Editing a nanobody against an SH3 domain-containing protein

The target is an SH3 domain-containing protein from Chloroflexota.

Target sequence: MHYRVVADHVRSHDNTICFERGESIRVEQPDARYPGWWWCTDRRGRSGRVHESYFEEEDYRFVAREDYDARELTVCAGEVVEALDVRGDWALCRNSARETGWVPLAKLAPVASC

Starting nanobody: QVQLQESGGGLVQPGGSLRLSCTASESSSNLSAMGWYRQISGKERELVARIFTGDGRTDYSDSVKGRFTITRDNTKNTVYLQMNSLKRGDTAVYYCNAELWTLAGDTDIWGQGTQVTVSS

Predicted structure:
């Protein structure tokens, strides 16, 4: 799905929580304001927000269901990006340089299909 | 990127009132709170009032409770700080603040600051 960026987004952090499918993660608290998002910590001690669809409880621990990196993508208004996934009002996007990262869905508008 | 435009402020006598306003340059799903901090000369910046965009809950410092009121215009990304019963101790630079919810953590955006002076 292609989107046009309607407002600039700037990556807020560089050293973000990141894990691969099957890794154990520490799931701490749900976000008080945005349902479906949880504060988590990866095996290297990096923390950040993870959508609940990325993990599952298994034998008193949480295990990643998919690869995840909380890295955001810096984009400028007018850019066209490809949305690879959408979770909880954020889209995982790829720009023309093949860089990937999350952008708030509210900053994106669908490009009309021909 | 979100930018804040502040207005209001100025010189007022003790017991007087002022209203500050602050507008965020864009509506964003990750704008989670807006509010005001102040810096009294010789002191650290401190929270004055904050309103959360999701549920409208407010926080006030003890020094301003009952005198200051923060409100939000839901349609215009604008917050207002009504400052009543002003005291000389309220003299400070008042900074608008916006808190952005991000996947890596919260990020703060600051206005340029607005001088409020309470003097007879």
């Amino acid at each position: 799905m292609h989107y046009r960026v309607v407002a600039d987004h700037v990556r807020s952090h560089d050293n973000t929580i990141c894990f691969e499918r099957g890794e154990s993660i520490r799931v701490e608290q749900p976000d008080a304001r945005y349902p479906g998002w949880w504060w988590c910590t990866d095996r290297r001690g990096r923390s950040g927000r993870v959508h609940e669809s990325y993990f599952e409880e298994e034998d008193y621990r949480f295990v990643a269901r998919e690869d995840y990196d909380a890295r955001e993508l810096t984009v400028c208004a007018g850019e066209v990006v490809e949305a690879l996934d959408v979770r909880g009002d954020w889209a995982l996007c790829r720009n023309s340089a093949r860089e990937t990262g999350w952008v708030p869905l509210a900053k994106l508008a669908p490009v009309a299909s021909c | 990127q979100v930018q804040l435009q502040e207005s209001g402020g100025g010189l007022v006598q003790p017991g007087g009132s002022l209203r500050l306003s602050c507008t965020a340059s864009e509506s964003s799903s990750n704008l989670s709170a807006m509010g005001w901090y102040r810096q009294i000369s010789g002191k650290e910046r401190e929270l004055v009032a904050r309103i959360f965009t999701g549920d409208g809950r407010t926080d006030y410092s003890d020094s301003v409770k009952g005198r200051f009121t923060i409100t939000r215009d839901n349609t215009k990304n604008t917050v207002y700080l009504q400052m009543n019963s002003l005291k000389r101790g309220d003299t400070a630079v008042y900074y608008c603040n916006a808190e952005l919810w991000t996947l890596a953590g919260d990020t703060d955006i600051w206005g340029q600051g607005t001088q409020v002076t309470v003097s007879s």

All structures and effects on binding described here come from computation, not from experiment.

The first mutant combines L103Y and D106Y in the nanobody's CDR3 loop and is predicted to bind far more weakly than the starting design. Leu103 nestles against the target's Trp37, Ala70, Trp90 and Trp102, while Asp106 forms a salt bridge with target Arg49. The mutant cannot be placed reliably, so crowding by the larger tyrosines is only a possible explanation.

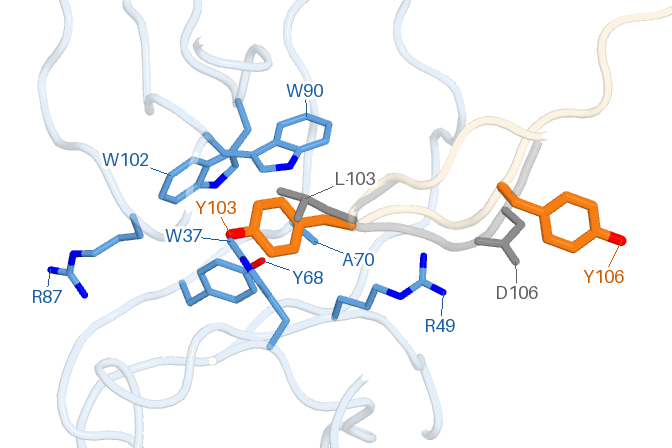
L103Y and D106Y are overlaid on the earlier pose near target Trp37, Arg49 and Trp90, with old side chains in gray, new ones in orange and target residues in blue. Each close-up shows one of several predicted models, with close polar atoms joined by dashes; the text goes by what most predictions agree on, which may be fewer bonds.

T102G with D106N is predicted to improve binding. Gly102 gives up threonine's contacts with target Ser12 and Glu72 but keeps the backbone hydrogen bond to target Arg49. Asn106 replaces the salt bridge to that arginine with a hydrogen bond, and its backbone bonds to target His13. Glycine's flexibility may help the loop settle, though either edit could be responsible. This mutant becomes the working design, the base and comparison for new edits.

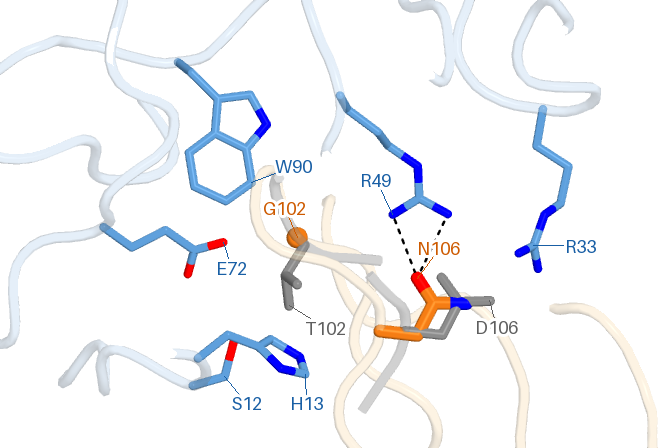
T102G and D106N are shown with target Ser12, His13, Arg49 and Glu72.

A104S with N106D ranks worse than the working design. Ser104 keeps alanine's packing against target His13 but loses target Thr16. Asp106 restores the salt bridge, while the backbone bond to His13 disappears and binder Trp101 loses its hold on target Asp31. Regaining a charge pair does not guarantee a better interface.

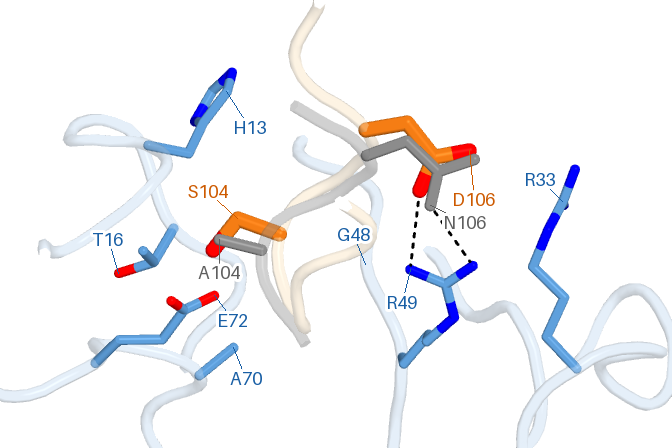
A104S and N106D appear beside target His13, Thr16 and Arg49.

Pairing N30W in CDR1 with N106L is predicted to impair binding severely. Asn30 only grazes the target's His9, Tyr34, Pro104 and Lys107, and tryptophan would need much more room. Leucine cannot reproduce the side-chain hydrogen bond from Asn106 to target Arg49. Without a dependable pose, both explanations remain tentative.

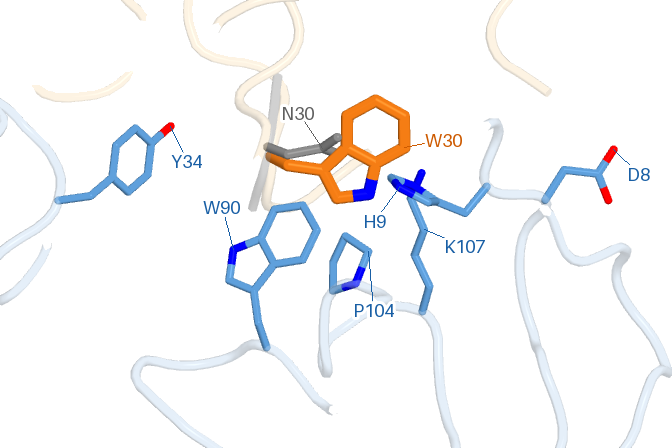
N30W is overlaid on the earlier pose near target His9, Tyr34 and Lys107.

The mutant carrying S29F and G102Q is predicted to bind more weakly. Phe29 packs against target Pro104, where serine made a backbone hydrogen bond to target Tyr34. Gln102 adds hydrogen bonds to the target's Glu72 and Val10 backbone, but binder Asn106 loses its backbone bond to target His13. The new contacts may not repay the lost ones.

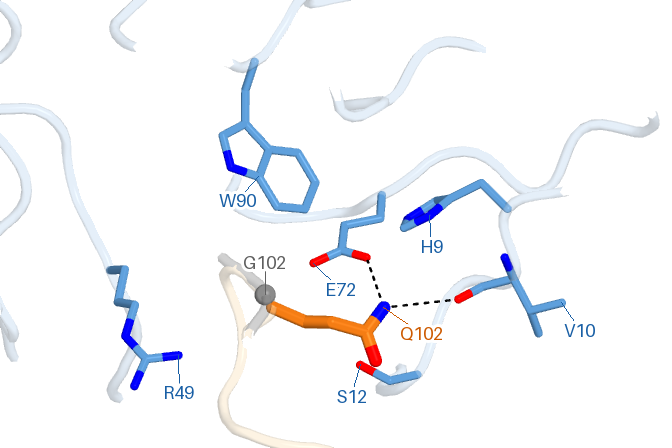
G102Q is shown with target Val10, Ser12, Arg49 and Glu72.

Together, L31I, G54I and A104G are predicted to bind more tightly. In CDR2, Ile54 packs against target Arg33 and Tyr34, supplying a nonpolar surface where glycine had no steady contact. Ile31 merely brushes that tyrosine. Gly104 gives up alanine's packing and lies lightly against the target's His13, Thr16, Trp39 and Glu72. Added packing and a more pliable CDR3 are both plausible contributors, and all three edits enter the working design.

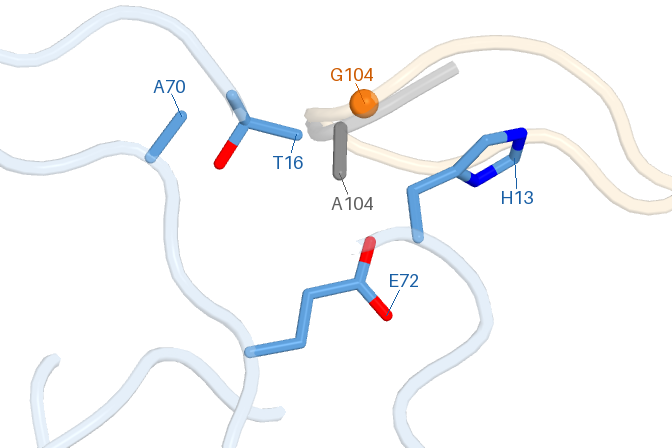
A104G appears with target His13, Thr16, Ala70 and Glu72.

A mutant with F52V, E99W and G105W ranks far worse. In the working design, Phe52 packs against target Arg33 and Glu99 forms a salt bridge with it, while Gly105 sits close to target His13, Trp39 and Arg49. Removing the arginine's partners and adding bulky rings could each hurt, but no trustworthy pose emerges to show how.

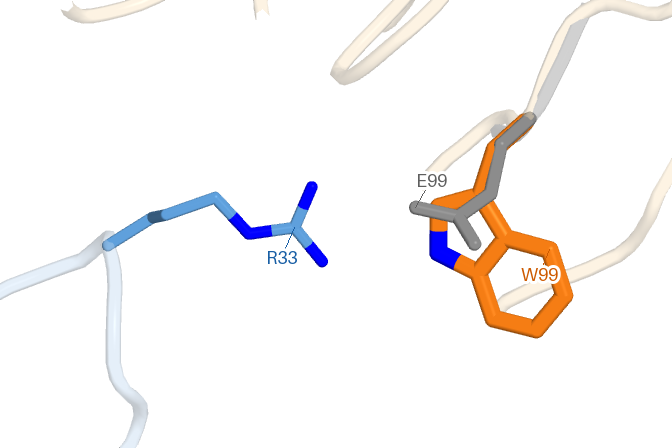
E99W is overlaid on the earlier pose beside target Arg33.

E26L with W101I is predicted to bind much more weakly. Trp101 hydrogen-bonds to target Asp31 and spreads across the target's Tyr34, Trp37, Arg49 and Trp90. Isoleucine keeps Tyr34 and Trp90 and reaches target Pro104, but it lacks both the broad ring and its hydrogen-bond donor. Binder position 26 has little contact before or after, making W101I the likelier cause.

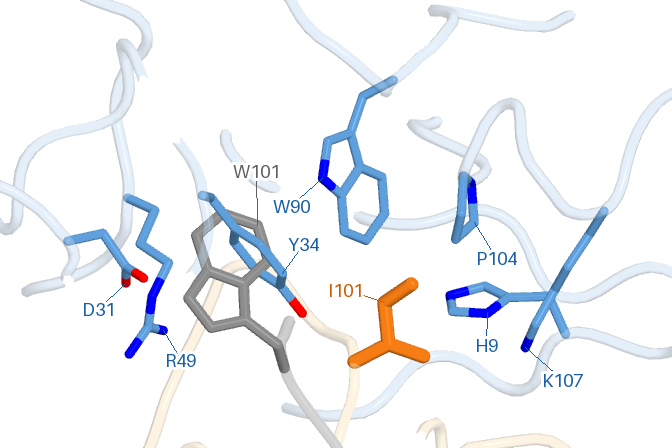
W101I is shown among target Asp31, Tyr34, Arg49, Trp90 and Pro104.

Combining F52E and G105T is predicted to impair binding. Glutamate might seem a natural partner for target Arg33, yet Glu52 makes no steady contact where phenylalanine packed. Thr105 gains a backbone bond to target His13 and packing against target Trp39. The nanobody shifts, however, and despite some new contacts its Trp101 loses the hydrogen bond to target Asp31.

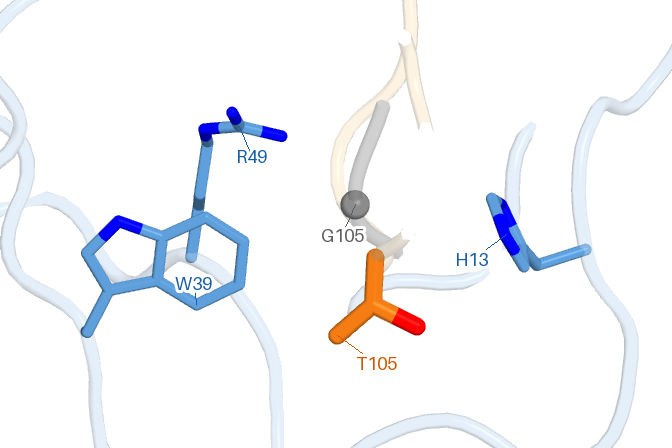
G105T appears with target His13, Trp39 and Arg49.

With G104Y and T107N, the design ranks worse. Tyr104 packs against target His13, Thr16 and Ser47. Position 107 leaves target Ser12, threonine's hydrogen-bond partner, for target Tyr34 and Arg49. Again the pose moves and binder Trp101 loses its bond to target Asp31, suggesting that the new side chains fit only by displacing the loop.

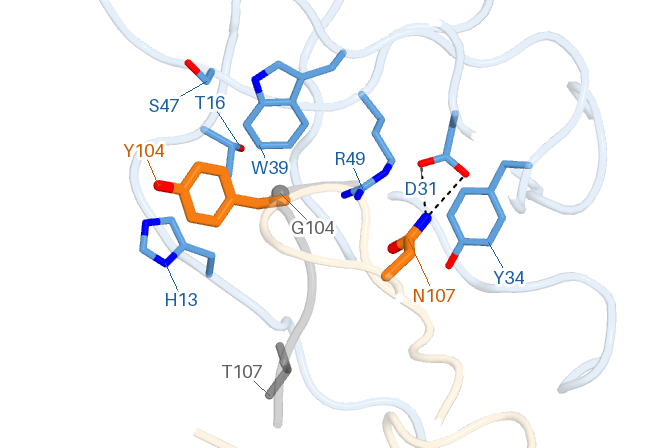
G104Y and T107N are shown with target His13, Thr16, Tyr34, Ser47 and Arg49.

G104A plus G105H is predicted to bind far more weakly. Both glycines touched the target only lightly, whereas Ala104 packs against target His13 and His105 hydrogen-bonds to target Ser12. The nanobody shifts, and its Trp101 parts from target Asp31. A lightly contacting glycine does not necessarily mark a space worth filling.

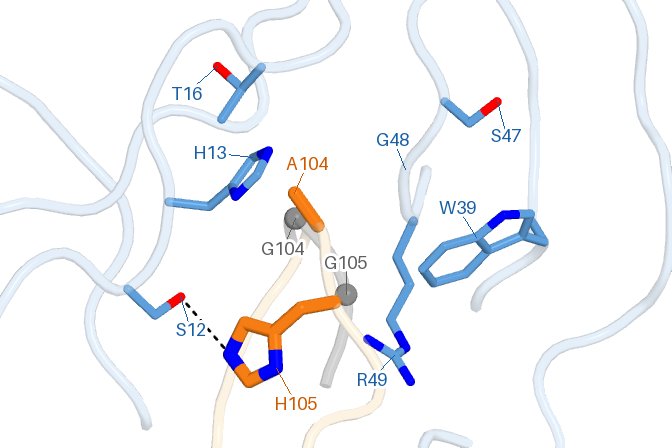
G104A and G105H appear near target Ser12, His13 and Arg49.

The N106H and T107L mutant ranks far worse. His106 only skims target Arg49, to which asparagine was hydrogen-bonded. Leu107 still packs against target Ser12 but loses threonine's hydrogen bond. This stretch of CDR3 seems to suit compact polar side chains.

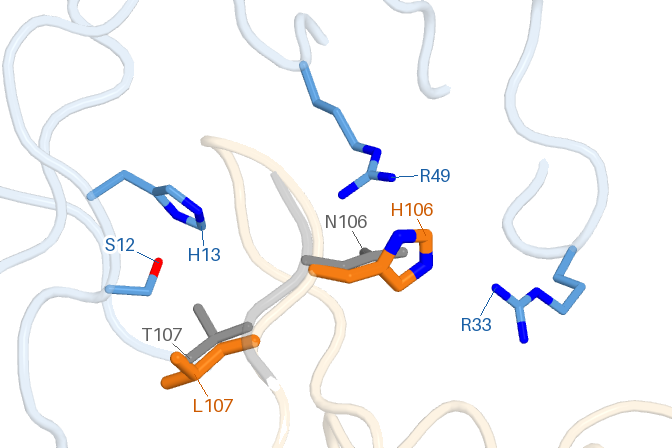
N106H and T107L are shown with target Ser12, His13, Arg33 and Arg49.

I31T together with G104R is predicted to impair binding greatly. Ile31 had only a glancing contact with target Tyr34, and Gly104 lay near target His13 and Thr16. A long, charged arginine may be hard to accommodate there, although the mutant's placement is too uncertain to tell.

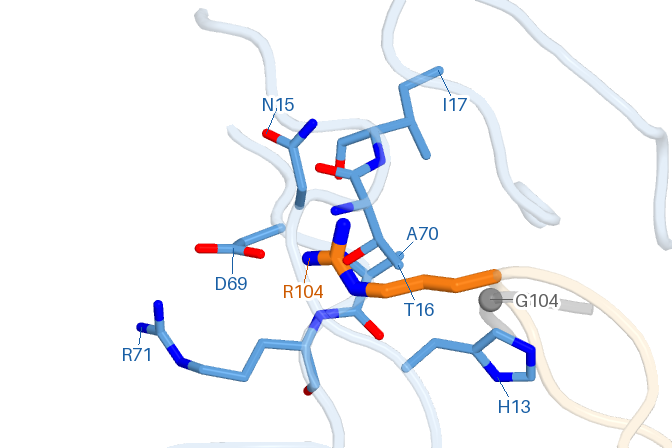
G104R is overlaid on the earlier pose near target His13, Thr16 and Ala70.

S28N and S32D, both in CDR1, are predicted to improve binding. Ser28 hardly reached target Lys107, whereas Asn28 packs against target Val6. Asp32 trades serine's packing against target Tyr34 for a salt bridge with target Arg33, and binder Asn30 gains a hydrogen bond to Lys107. The charge pairing is an attractive explanation, but it is not tested alone. Both edits join the working design.

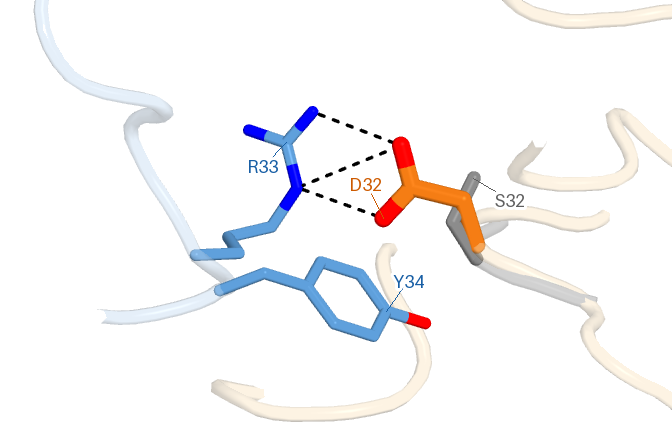
S32D appears beside target Arg33 and Tyr34.

The mutant with W101Q and G104S is predicted to bind much more weakly. Gln101 packs against and hydrogen-bonds to target Tyr34, but loses tryptophan's contacts with target Asp31, Trp37, Arg49 and Trp90. Ser104 adds packing against target His13. Like isoleucine, glutamine appears unable to cover the surface that the indole ring spans.

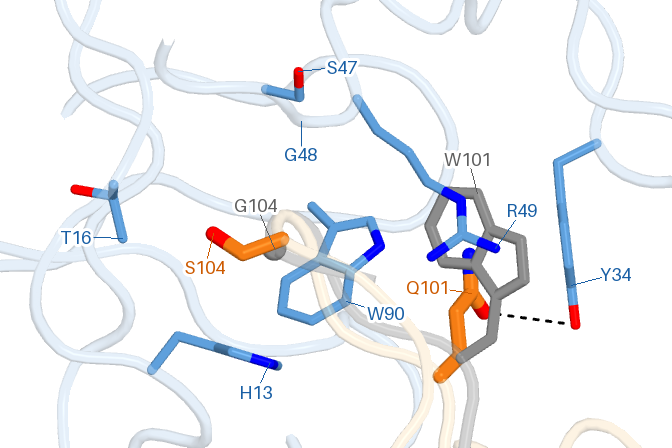
W101Q and G104S are shown with target His13, Tyr34, Arg49 and Trp90.

G104S with N106L ranks far worse. Ser104 again rests against target His13, while Leu106 loses the hydrogen bond to target Arg49 and scarcely reaches it. That loss is a plausible cost, but the serine shared with the previous mutant could be contributing to both results.

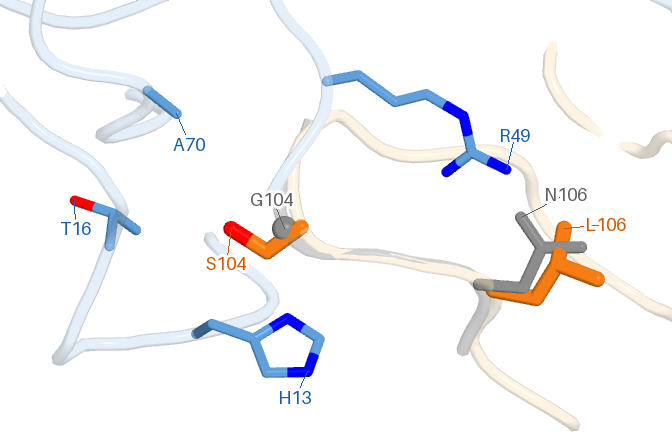
G104S and N106L appear with target His13, Thr16 and Arg49.

F52E paired with G102L is predicted to bind more weakly. This time Glu52 does form a salt bridge with target Arg33. Leu102 keeps the backbone bond to target Arg49 and adds packing against target His13, Glu72 and Trp90. Binder Asn30 loses its bond to target Lys107, but most contact changes look favorable and do not explain the outcome.

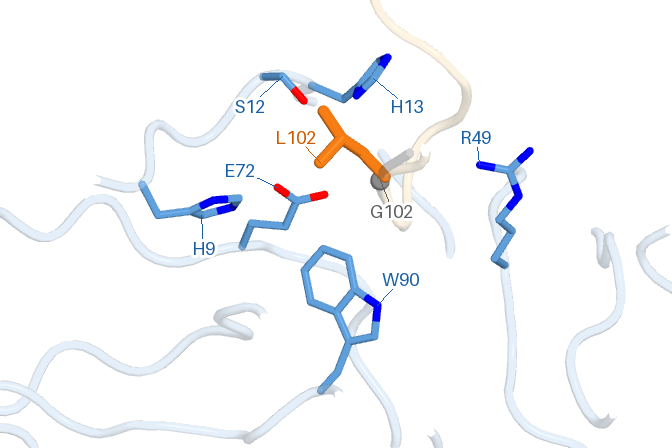
G102L is shown among target His13, Arg49, Glu72 and Trp90.

The combination of G104N, N106K and T107D ranks far worse. Asn104 gains hydrogen bonds to the target's Glu72 and Ala70 backbone. Lys106 leaves target Arg49 for target Trp39, perhaps repelled by the like charge, and Asp107 loses threonine's packing against target Ser12. The pose shifts, and the salt bridge from binder Asp32 to target Arg33 breaks.

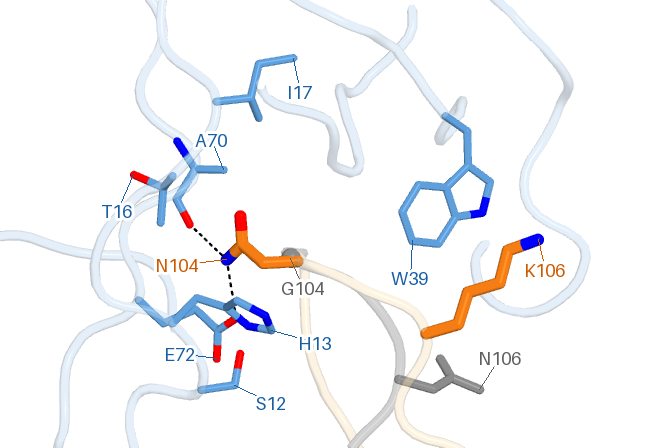
G104N and N106K appear with target His13, Trp39, Ala70 and Glu72.

E26L, W101F and G104Y together are predicted to impair binding severely. Glu26 only brushes target Ala7 and Asp8. Phenylalanine lacks the ring nitrogen through which Trp101 can bond to target Asp31, and tyrosine adds bulk in place of Gly104. These are inferences from chemistry, since the mutant has no reliable pose.

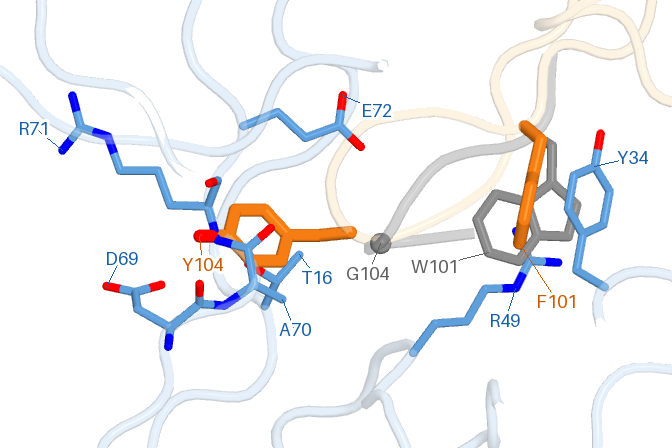
W101F and G104Y are overlaid on the earlier pose near target Thr16, Tyr34, Arg49 and Glu72.

The best design overall carries S28N, L31I, S32D, G54I, T102G, A104G and D106N. It ranks far better than the starting nanobody, and its interface is predicted with confidence.

Final sequence: QVQLQESGGGLVQPGGSLRLSCTASESNSNIDAMGWYRQISGKERELVARIFTIDGRTDYSDSVKGRFTITRDNTKNTVYLQMNSLKRGDTAVYYCNAELWGLGGNTDIWGQGTQVTVSS

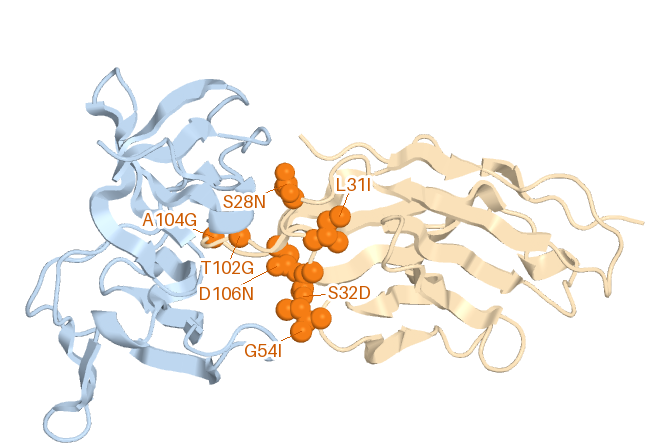
The whole final complex shows the target in pale blue and the binder in pale orange, with side chains that differ from the start as orange spheres.

Against this target, the predictions favor a binder anchored by CDR3, although edits always came in groups and each position's preference is therefore inferred. Trp101 offers a broad ring to the target's Tyr34, Trp37, Arg49 and Trp90 and a hydrogen bond to its Asp31. Leu103 fits an aliphatic side chain among the target's tryptophans while its backbone bonds to target Arg49 and Glu72. Around these anchors, the favored loop has glycine at 102, 104 and 105, a neutral Asn106 bonding to target Arg49, and a small polar Thr107 beside target Ser12.

The predictions also favor surrounding target Arg33, with an acidic side chain at binder position 32 and nonpolar packing from Phe52 and Ile54. Binder Asn28 and Asn30 extend the interface to target Val6, Pro104 and Lys107. The changes to avoid, by the same predictions, are replacing either anchor, enlarging the CDR3 glycines, and putting a charged, aromatic or hydrophobic residue at 106. Mutants with such edits rank worse even when they gain contacts.